The target is a bacterial Rrf2 family transcriptional regulator.

Target sequence: MLKLTKKIDYGLLAIAYIAGNYGERVVNTKEIAEMYSIPVELLAKILQRMVKEGLITSVSGPKGGYSLSKSPSDITVAQIISALEGDLNILSCSEEANDKCYQFEKCNIRTPMQKLEYRIMDLLNKTKLEELIESYVPKPV

Starting binder sequence: SEDLDDIIDEFVDEILELADELGADEEEVRDVVNAAVRRAIRLAEEYRRRNPGGKVDRREFRRELSKEYAEAARKIREIVRRKRRQ

In silico complex, binder last:
Amino acid sequence: MLKLTKKIDYGLLAIAYIAGNYGERVVNTKEIAEMYSIPVELLAKILQRMVKEGLITSVSGPKGGYSLSKSPSDITVAQIISALEGDLNILSCSEEANDKCYQFEKCNIRTPMQKLEYRIMDLLNKTKLEELIESYVPKPV
Amino acid sequence: SEDLDDIIDEFVDEILELADELGADEEEVRDVVNAAVRRAIRLAEEYRRRNPGGKVDRREFRRELSKEYAEAARKIREIVRRKRRQ
Repeated sequence: MLKLTKKIDYGLLAIAYIAGNYGERVVNTKEIAEMYSIPVELLAKILQRMVKEGLITSVSGPKGGYSLSKSPSDITVAQIISALEGDLNILSCSEEANDKCYQFEKCNIRTPMQKLEYRIMDLLNKTKLEELIESYVPKPV
Repeated sequence: SEDLDDIIDEFVDEILELADELGADEEEVRDVVNAAVRRAIRLAEEYRRRNPGGKVDRREFRRELSKEYAEAARKIREIVRRKRRQ
């Protein structure tokens, strides 16, 4: 079973919620945590990681919170996952040089997985955050 | 330092993975997870304070966090055990 961590799940929920308010208002940590029953201290760390990676912006003050750093149409799912996990890489052997991998001949057994991994990565790189927001509506003119 | 943040990330991932493997409900373990994250952040701040401008001892930090992991794991298992008895 291909599985994403709870941290990725919480991060996607959080940034999608923030994206749903893009151009409208900032969203605070407690609001998101209550909406999705996410541990608030964990959510705060997740949000700060996305600030560090440039996906969202922190706004100080009593009405402070988070907003996207750019349009949801300019953020990919791959960027979000990479920000939360660092490296999204399930092909450990294929990235090593031949002289570093004693199991190089066995990499043929992983060729179907290499194709699948590239197609999954391609999908993630092409999927925009706006596509994950069911209620997303283009702004009126 | 930035070196300690990746160690905290690993620590949090391990706790969440354990909770998921045990089938623990998000609400049931929320306080355990929050307390563990808060303790990890405070510990990192203490290590940075002890070594201003210097490198923190990453191996010692991991050892201290493994104690925090063991405590969090014990609490999660306790929560799951109580639910199965009901």

All structures and binding effects described here are computed predictions, and none has been measured.

## Mutant 1: Val37Ile/Ile41Asp

The predicted effect of Val37Ile/Ile41Asp on affinity is beneficial. Both swaps lie in the binder's second helix. Val37 rests against target Glu41 and Leu42, and isoleucine, one carbon larger, also reaches target Lys45. Binder Ile41 has no stable partner, whereas aspartate forms a salt bridge with that lysine, despite sitting near the like charge of target Glu41.

The first helix loses contacts with target Lys45 and Lys3, but the trade appears worthwhile. This comparison cannot divide the credit between the swaps. Both carry forward into the incumbent, the best design so far.

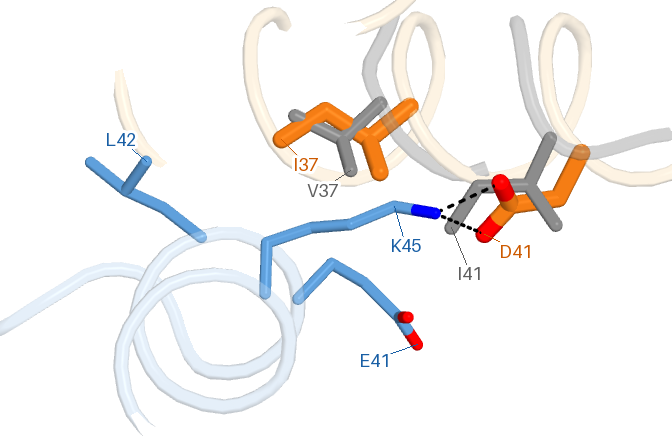
Val37Ile/Ile41Asp, with old side chains in gray, new ones in orange, and target Glu41, Leu42 and Lys45 in blue. Throughout, dashed lines are the polar contacts of just the one model drawn; the text follows the consensus of the predictions, so the two can differ.

## Mutant 2: Glu26Lys/Arg38Val

The binder is altered by Glu26Lys/Arg38Val, and its predicted grip loosens. In the incumbent's second helix, Glu26 pairs with target Lys6 and hydrogen-bonds to target Tyr10, while Arg38 pairs with target Glu41. The mutant cannot be placed reliably, but the swaps probably remove both salt bridges and set one lysine against another.

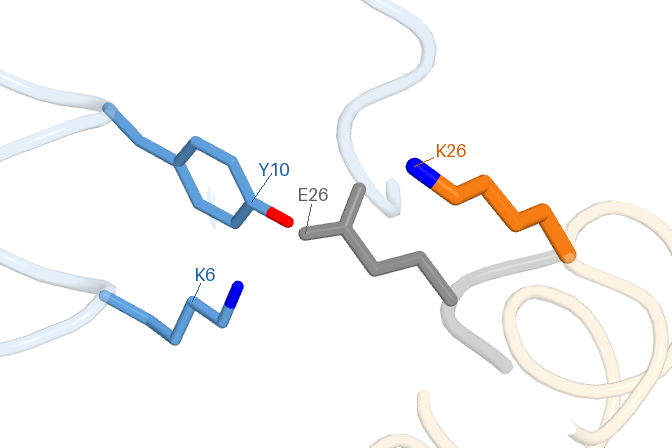
Glu26Lys beside target Lys6 and Tyr10.

## Mutant 3: Ile37Phe/Arg38Asn

Computationally, the binder carrying Ile37Phe/Arg38Asn binds far less favorably than the incumbent. Ile37 fits among target Glu41, Leu42 and Lys45, where a rigid aromatic ring may be too large. Asparagine, short and neutral, cannot replace the salt bridge from Arg38. Either swap could be responsible, and the modelled complex is too uncertain to tell.

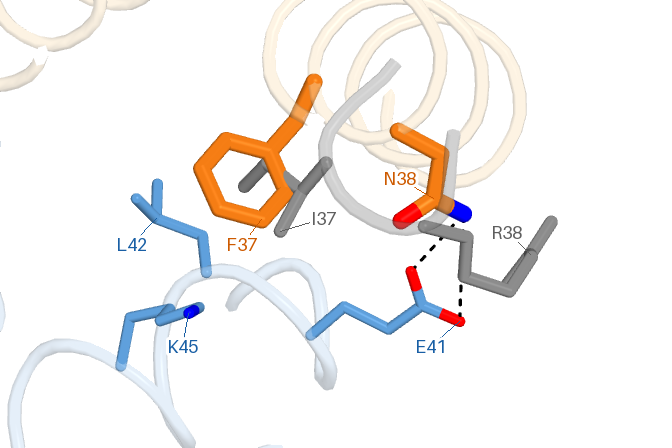
Ile37Phe/Arg38Asn with target Glu41, Leu42 and Lys45.

## Mutant 4: Arg38Tyr

If Arg38Tyr is engineered into this binder, the target is expected to find it a looser partner. Tyrosine still lies against target Glu41, as arginine does, but makes no salt bridge. Since this swap comes alone, it suggests that packing at position 38 is no substitute for a complementary charge.

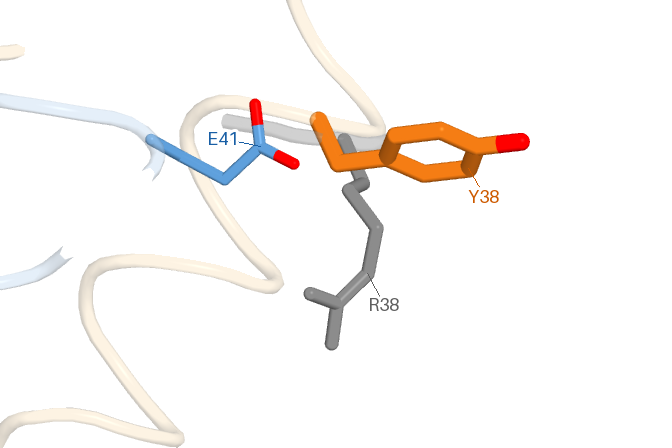
Arg38Tyr next to target Glu41.

## Mutant 5: Ile37Val/Arg85Ala

The computed effect of Ile37Val/Arg85Ala on affinity is detrimental. Valine keeps target Glu41 and Lys45 but loses Leu42, and binder Arg38 stops packing against target Glu41. New packing by binder Ile8 and Val12 apparently fails to compensate. Position 85, in the third helix, has no lasting target contact with either side chain, so the valine is the likelier cause.

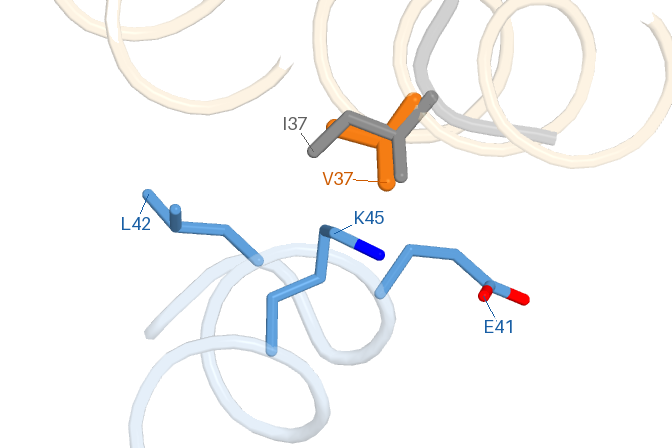
Ile37Val with target Glu41, Leu42 and Lys45.

## Mutant 6: Val33Met/Asp41Leu

With Val33Met/Asp41Leu, the binder's modelled hold on the target weakens. Val33, in the second helix, sits against target Pro39, where a long methionine may fit poorly. Leucine also removes the charge that pairs binder Asp41 with target Lys45. No dependable bound structure emerges, so both explanations remain inferences.

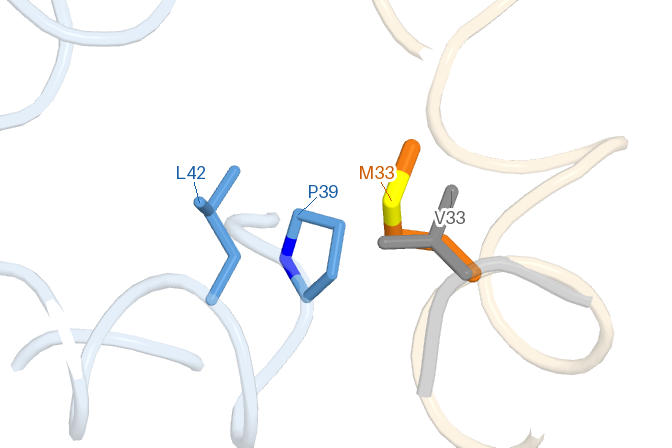
Val33Met near target Pro39 and Leu42.

## Mutant 7: Asp41Trp

In the calculations, the Asp41Trp binder compares very unfavorably with the incumbent. Its placement is uncertain, but tryptophan cannot keep the salt bridge to target Lys45, and its large ring system may crowd this charged patch.

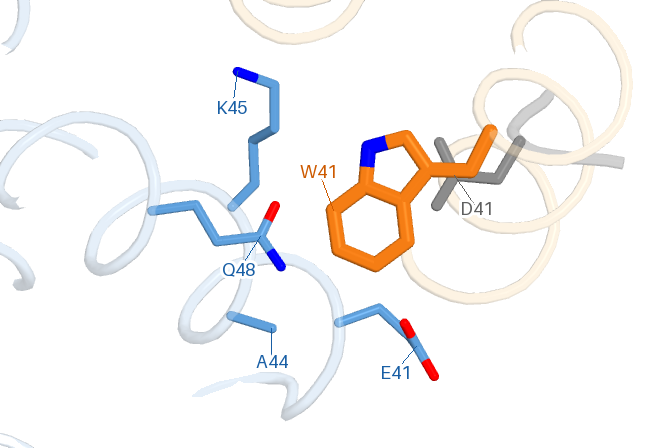
Binder swap Asp41Trp among target Glu41, Ala44, Lys45 and Gln48.

## Mutant 8: Val12Arg

Val12Arg is predicted to make the binder a far looser partner. In the incumbent, this first-helix valine only grazes target Leu42, yet light contact need not mean spare room. A long, charged arginine plausibly cannot be accommodated beside that hydrophobic residue, although there is no trustworthy model of the mutant complex to confirm it.

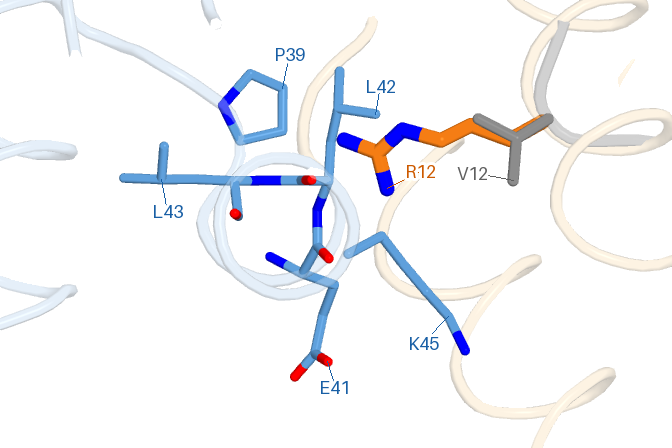
Val12Arg laid onto the earlier design's pose, with target Pro39, Glu41, Leu42, Leu43 and Lys45.

## Mutant 9: Val33Thr

The expected effect of Val33Thr on affinity is harmful. Threonine has nearly the shape of valine, with a hydroxyl in place of one methyl group. The binding geometry is unresolved, but the likely cost is a polar group facing the nonpolar ring of target Pro39, which offers it no hydrogen bond.

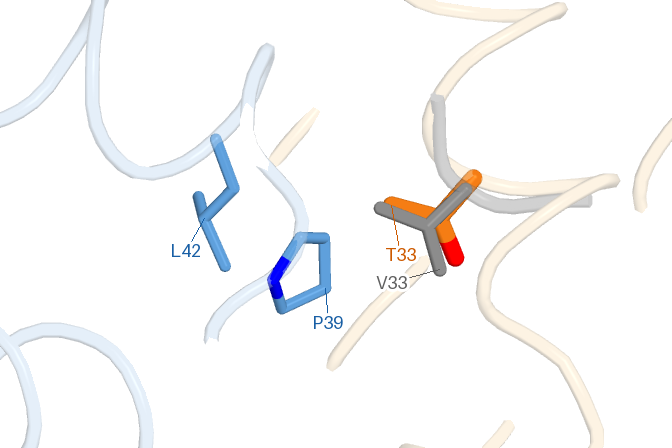
Val33Thr beside target Pro39 and Leu42.

## Mutant 10: Asn34His

The binder is altered by Asn34His, and its computed grip loosens greatly. Asn34, in the second helix, nestles against target Pro39 and Glu41 and hydrogen-bonds to the backbone of target Val40 and Glu41. Such bonds demand precise distances and angles. The bulkier histidine probably cannot reproduce them, and the mutant finds no convincing position on the target.

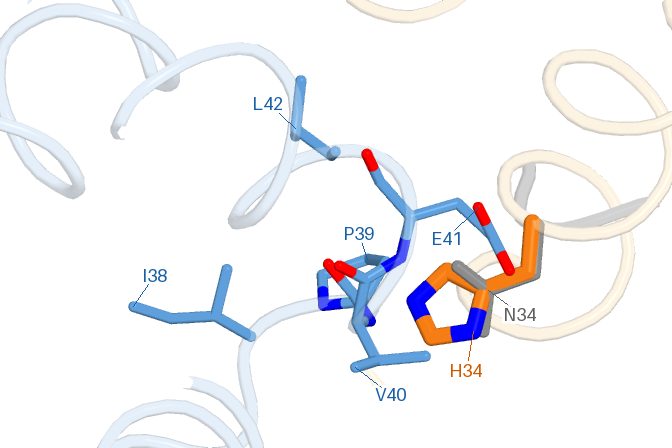
Asn34His superimposed on the earlier design's pose, with target Ile38 through Leu42.

## Mutant 11: Ile8Gln/Arg38His

Computationally, the binder carrying Ile8Gln/Arg38His binds less well than the incumbent. Position 8, in the first helix, only brushes target Lys45 before and after. The clearer change is at position 38, where histidine scarcely reaches target Glu41 and the salt bridge disappears. This agrees with Arg38Tyr, though the glutamine may contribute too.

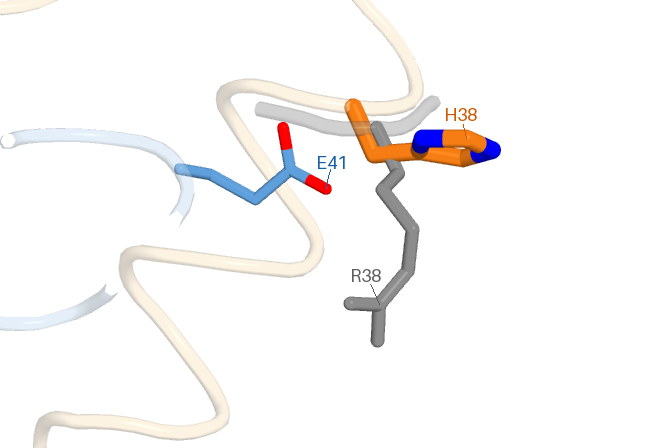
Arg38His next to target Glu41.

## Mutant 12: Asn34Lys/Asp41Glu

If Asn34Lys/Asp41Glu is introduced, the target is predicted to find the binder a much weaker partner. Glutamate retains the charge that pairs with target Lys45, albeit on a longer side chain, while lysine discards the amide that bonds to the target backbone. Suspicion therefore falls on position 34, but the swaps are not separated and the bound arrangement is unclear.

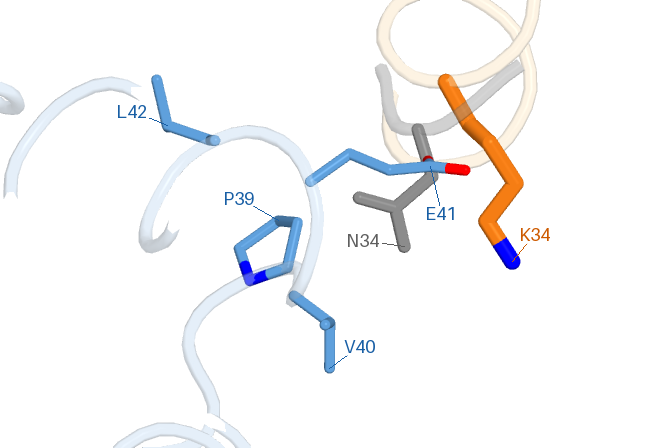
Asn34Lys with target Pro39, Val40, Glu41 and Leu42.

## Mutant 13: Ile37Val

The modelled effect of Ile37Val on affinity is detrimental. Valine again touches target Glu41 and Lys45 but misses Leu42. This reversion isolates one half of the first mutant: with binder Asp41 present, isoleucine is preferred, presumably because its extra carbon fills the site more completely.

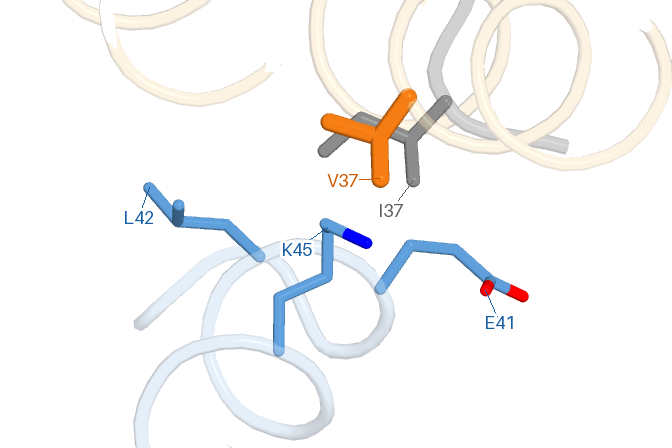
Ile37Val beside target Glu41, Leu42 and Lys45.

## Mutant 14: Ala19Leu

The binder is altered by Ala19Leu, and its predicted grip tightens greatly. Ala19, in the first helix, makes no persistent contact, whereas leucine reaches target Lys6. Lysine has a hydrocarbon stalk beneath its charged tip, which probably gives leucine a suitable surface.

Elsewhere, binder Asp9 gains packing and a backbone hydrogen bond with target Arg49, and binder Val12 meets target Lys45, while binder Asp20 loses a salt bridge to target Lys3. Part of the benefit may thus come from the helix settling differently. This mutant becomes the incumbent.

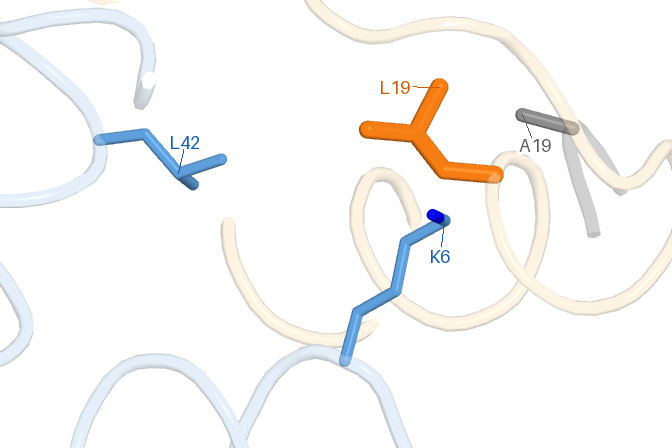
Ala19Leu with target Lys6 and Leu42.

## Mutant 15: Asp9Gly/Leu19Val

The binder carrying Asp9Gly/Leu19Val is computed to bind far less favorably than the new incumbent. Glycine loses every contact with target Arg49, including a salt bridge, and tends to destabilize helices. The shorter valine hardly reaches target Lys6. Other contacts with target Thr5, Lys6 and Arg49 also vanish, and a new salt bridge from binder Asp6 to target Lys52 seems insufficient to compensate. Either swap, or both, may be to blame.

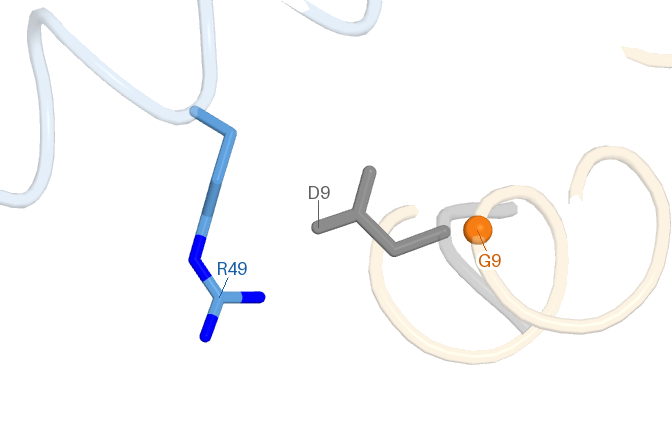
Asp9Gly near target Arg49.

## Mutant 16: Ala24Leu/Val33Ile

With Ala24Leu/Val33Ile, the target is expected to find the binder an essentially unchanged partner. Position 24, in a binder loop, loses its backbone hydrogen bond to target Lys6, and binder Glu27 lets go of target Ser37. Isoleucine at position 33 preserves valine's packing against target Pro39 and Leu42. The swaps may each be neutral or may offset one another, and neither is kept.

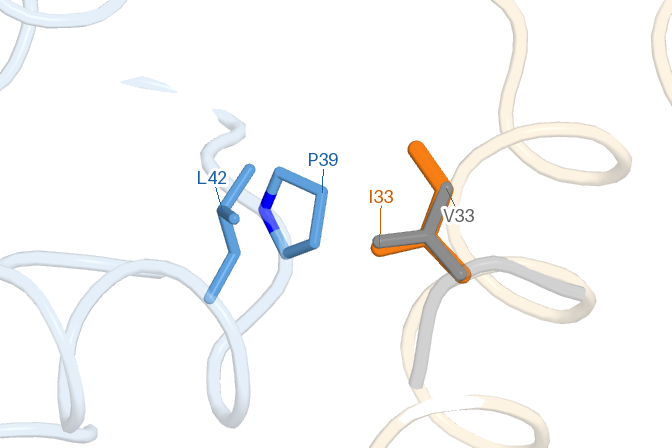
Val33Ile beside target Pro39 and Leu42.

## Mutant 17: Arg30Ile

No appreciable effect on affinity is expected from Arg30Ile. Both side chains lean on target Pro39 from the second helix, although binder Glu26 loses its own contact with that proline. This arginine appears to serve through its hydrocarbon portion, with little need for its charge. The incumbent stays.

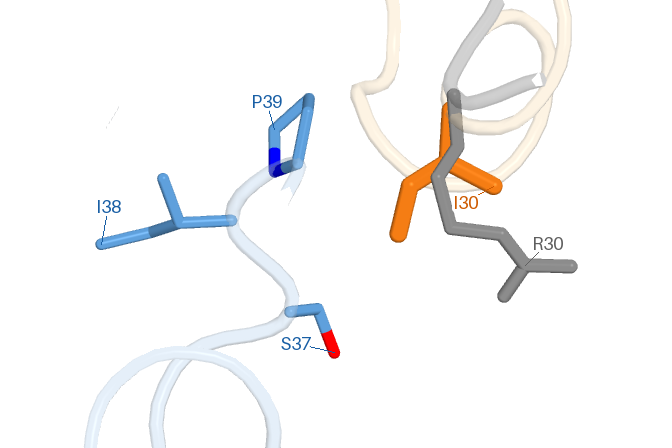
Arg30Ile with target Ser37, Ile38 and Pro39.

## The best design and what the target favors

The best design overall is mutant 14, which differs from the start by Ala19Leu/Val37Ile/Ile41Asp. It is predicted to bind far better than the starting binder, and its interface is modelled with confidence.

Final sequence: SEDLDDIIDEFVDEILELLDELGADEEEVRDVVNAAIRRADRLAEEYRRRNPGGKVDRREFRRELSKEYAEAARKIREIVRRKRRQ

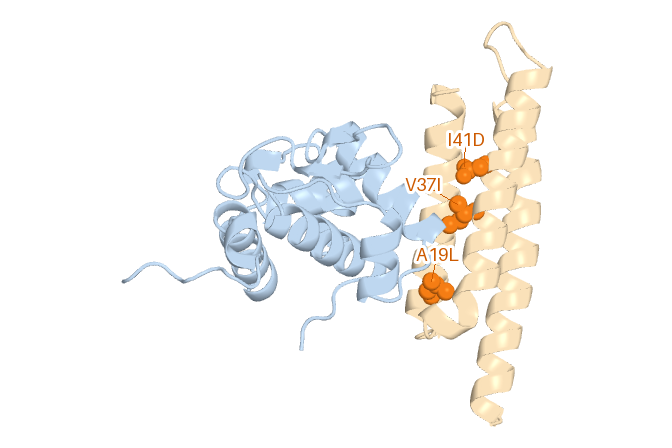
The final complex, with the target in pale blue, the binder in pale orange and the side chains that differ from the start as orange spheres.

On the binder's second helix, the predictions favor close packing around the target stretch from Pro39 to Lys45. That means a branched nonpolar residue at position 33, Asn34 to bond with the target backbone, and Ile37 to span target Glu41, Leu42 and Lys45. Matched charges flank this core: binder Glu26, Arg38 and Asp41 face target Lys6, Glu41 and Lys45, respectively. Position 30 accepts either arginine or isoleucine.

On the first helix, they favor Leu19 against target Lys6 and probably Asp9 against target Arg49. Binder Asp13, Leu16 and Asp20 also line the modelled interface, but no mutant tests them.

The predictions argue against replacing binder Asn34, putting polar or charged side chains at positions 12 and 33, placing large aromatics at 41 or perhaps 37, and giving up the salt bridge at 38 for packing alone.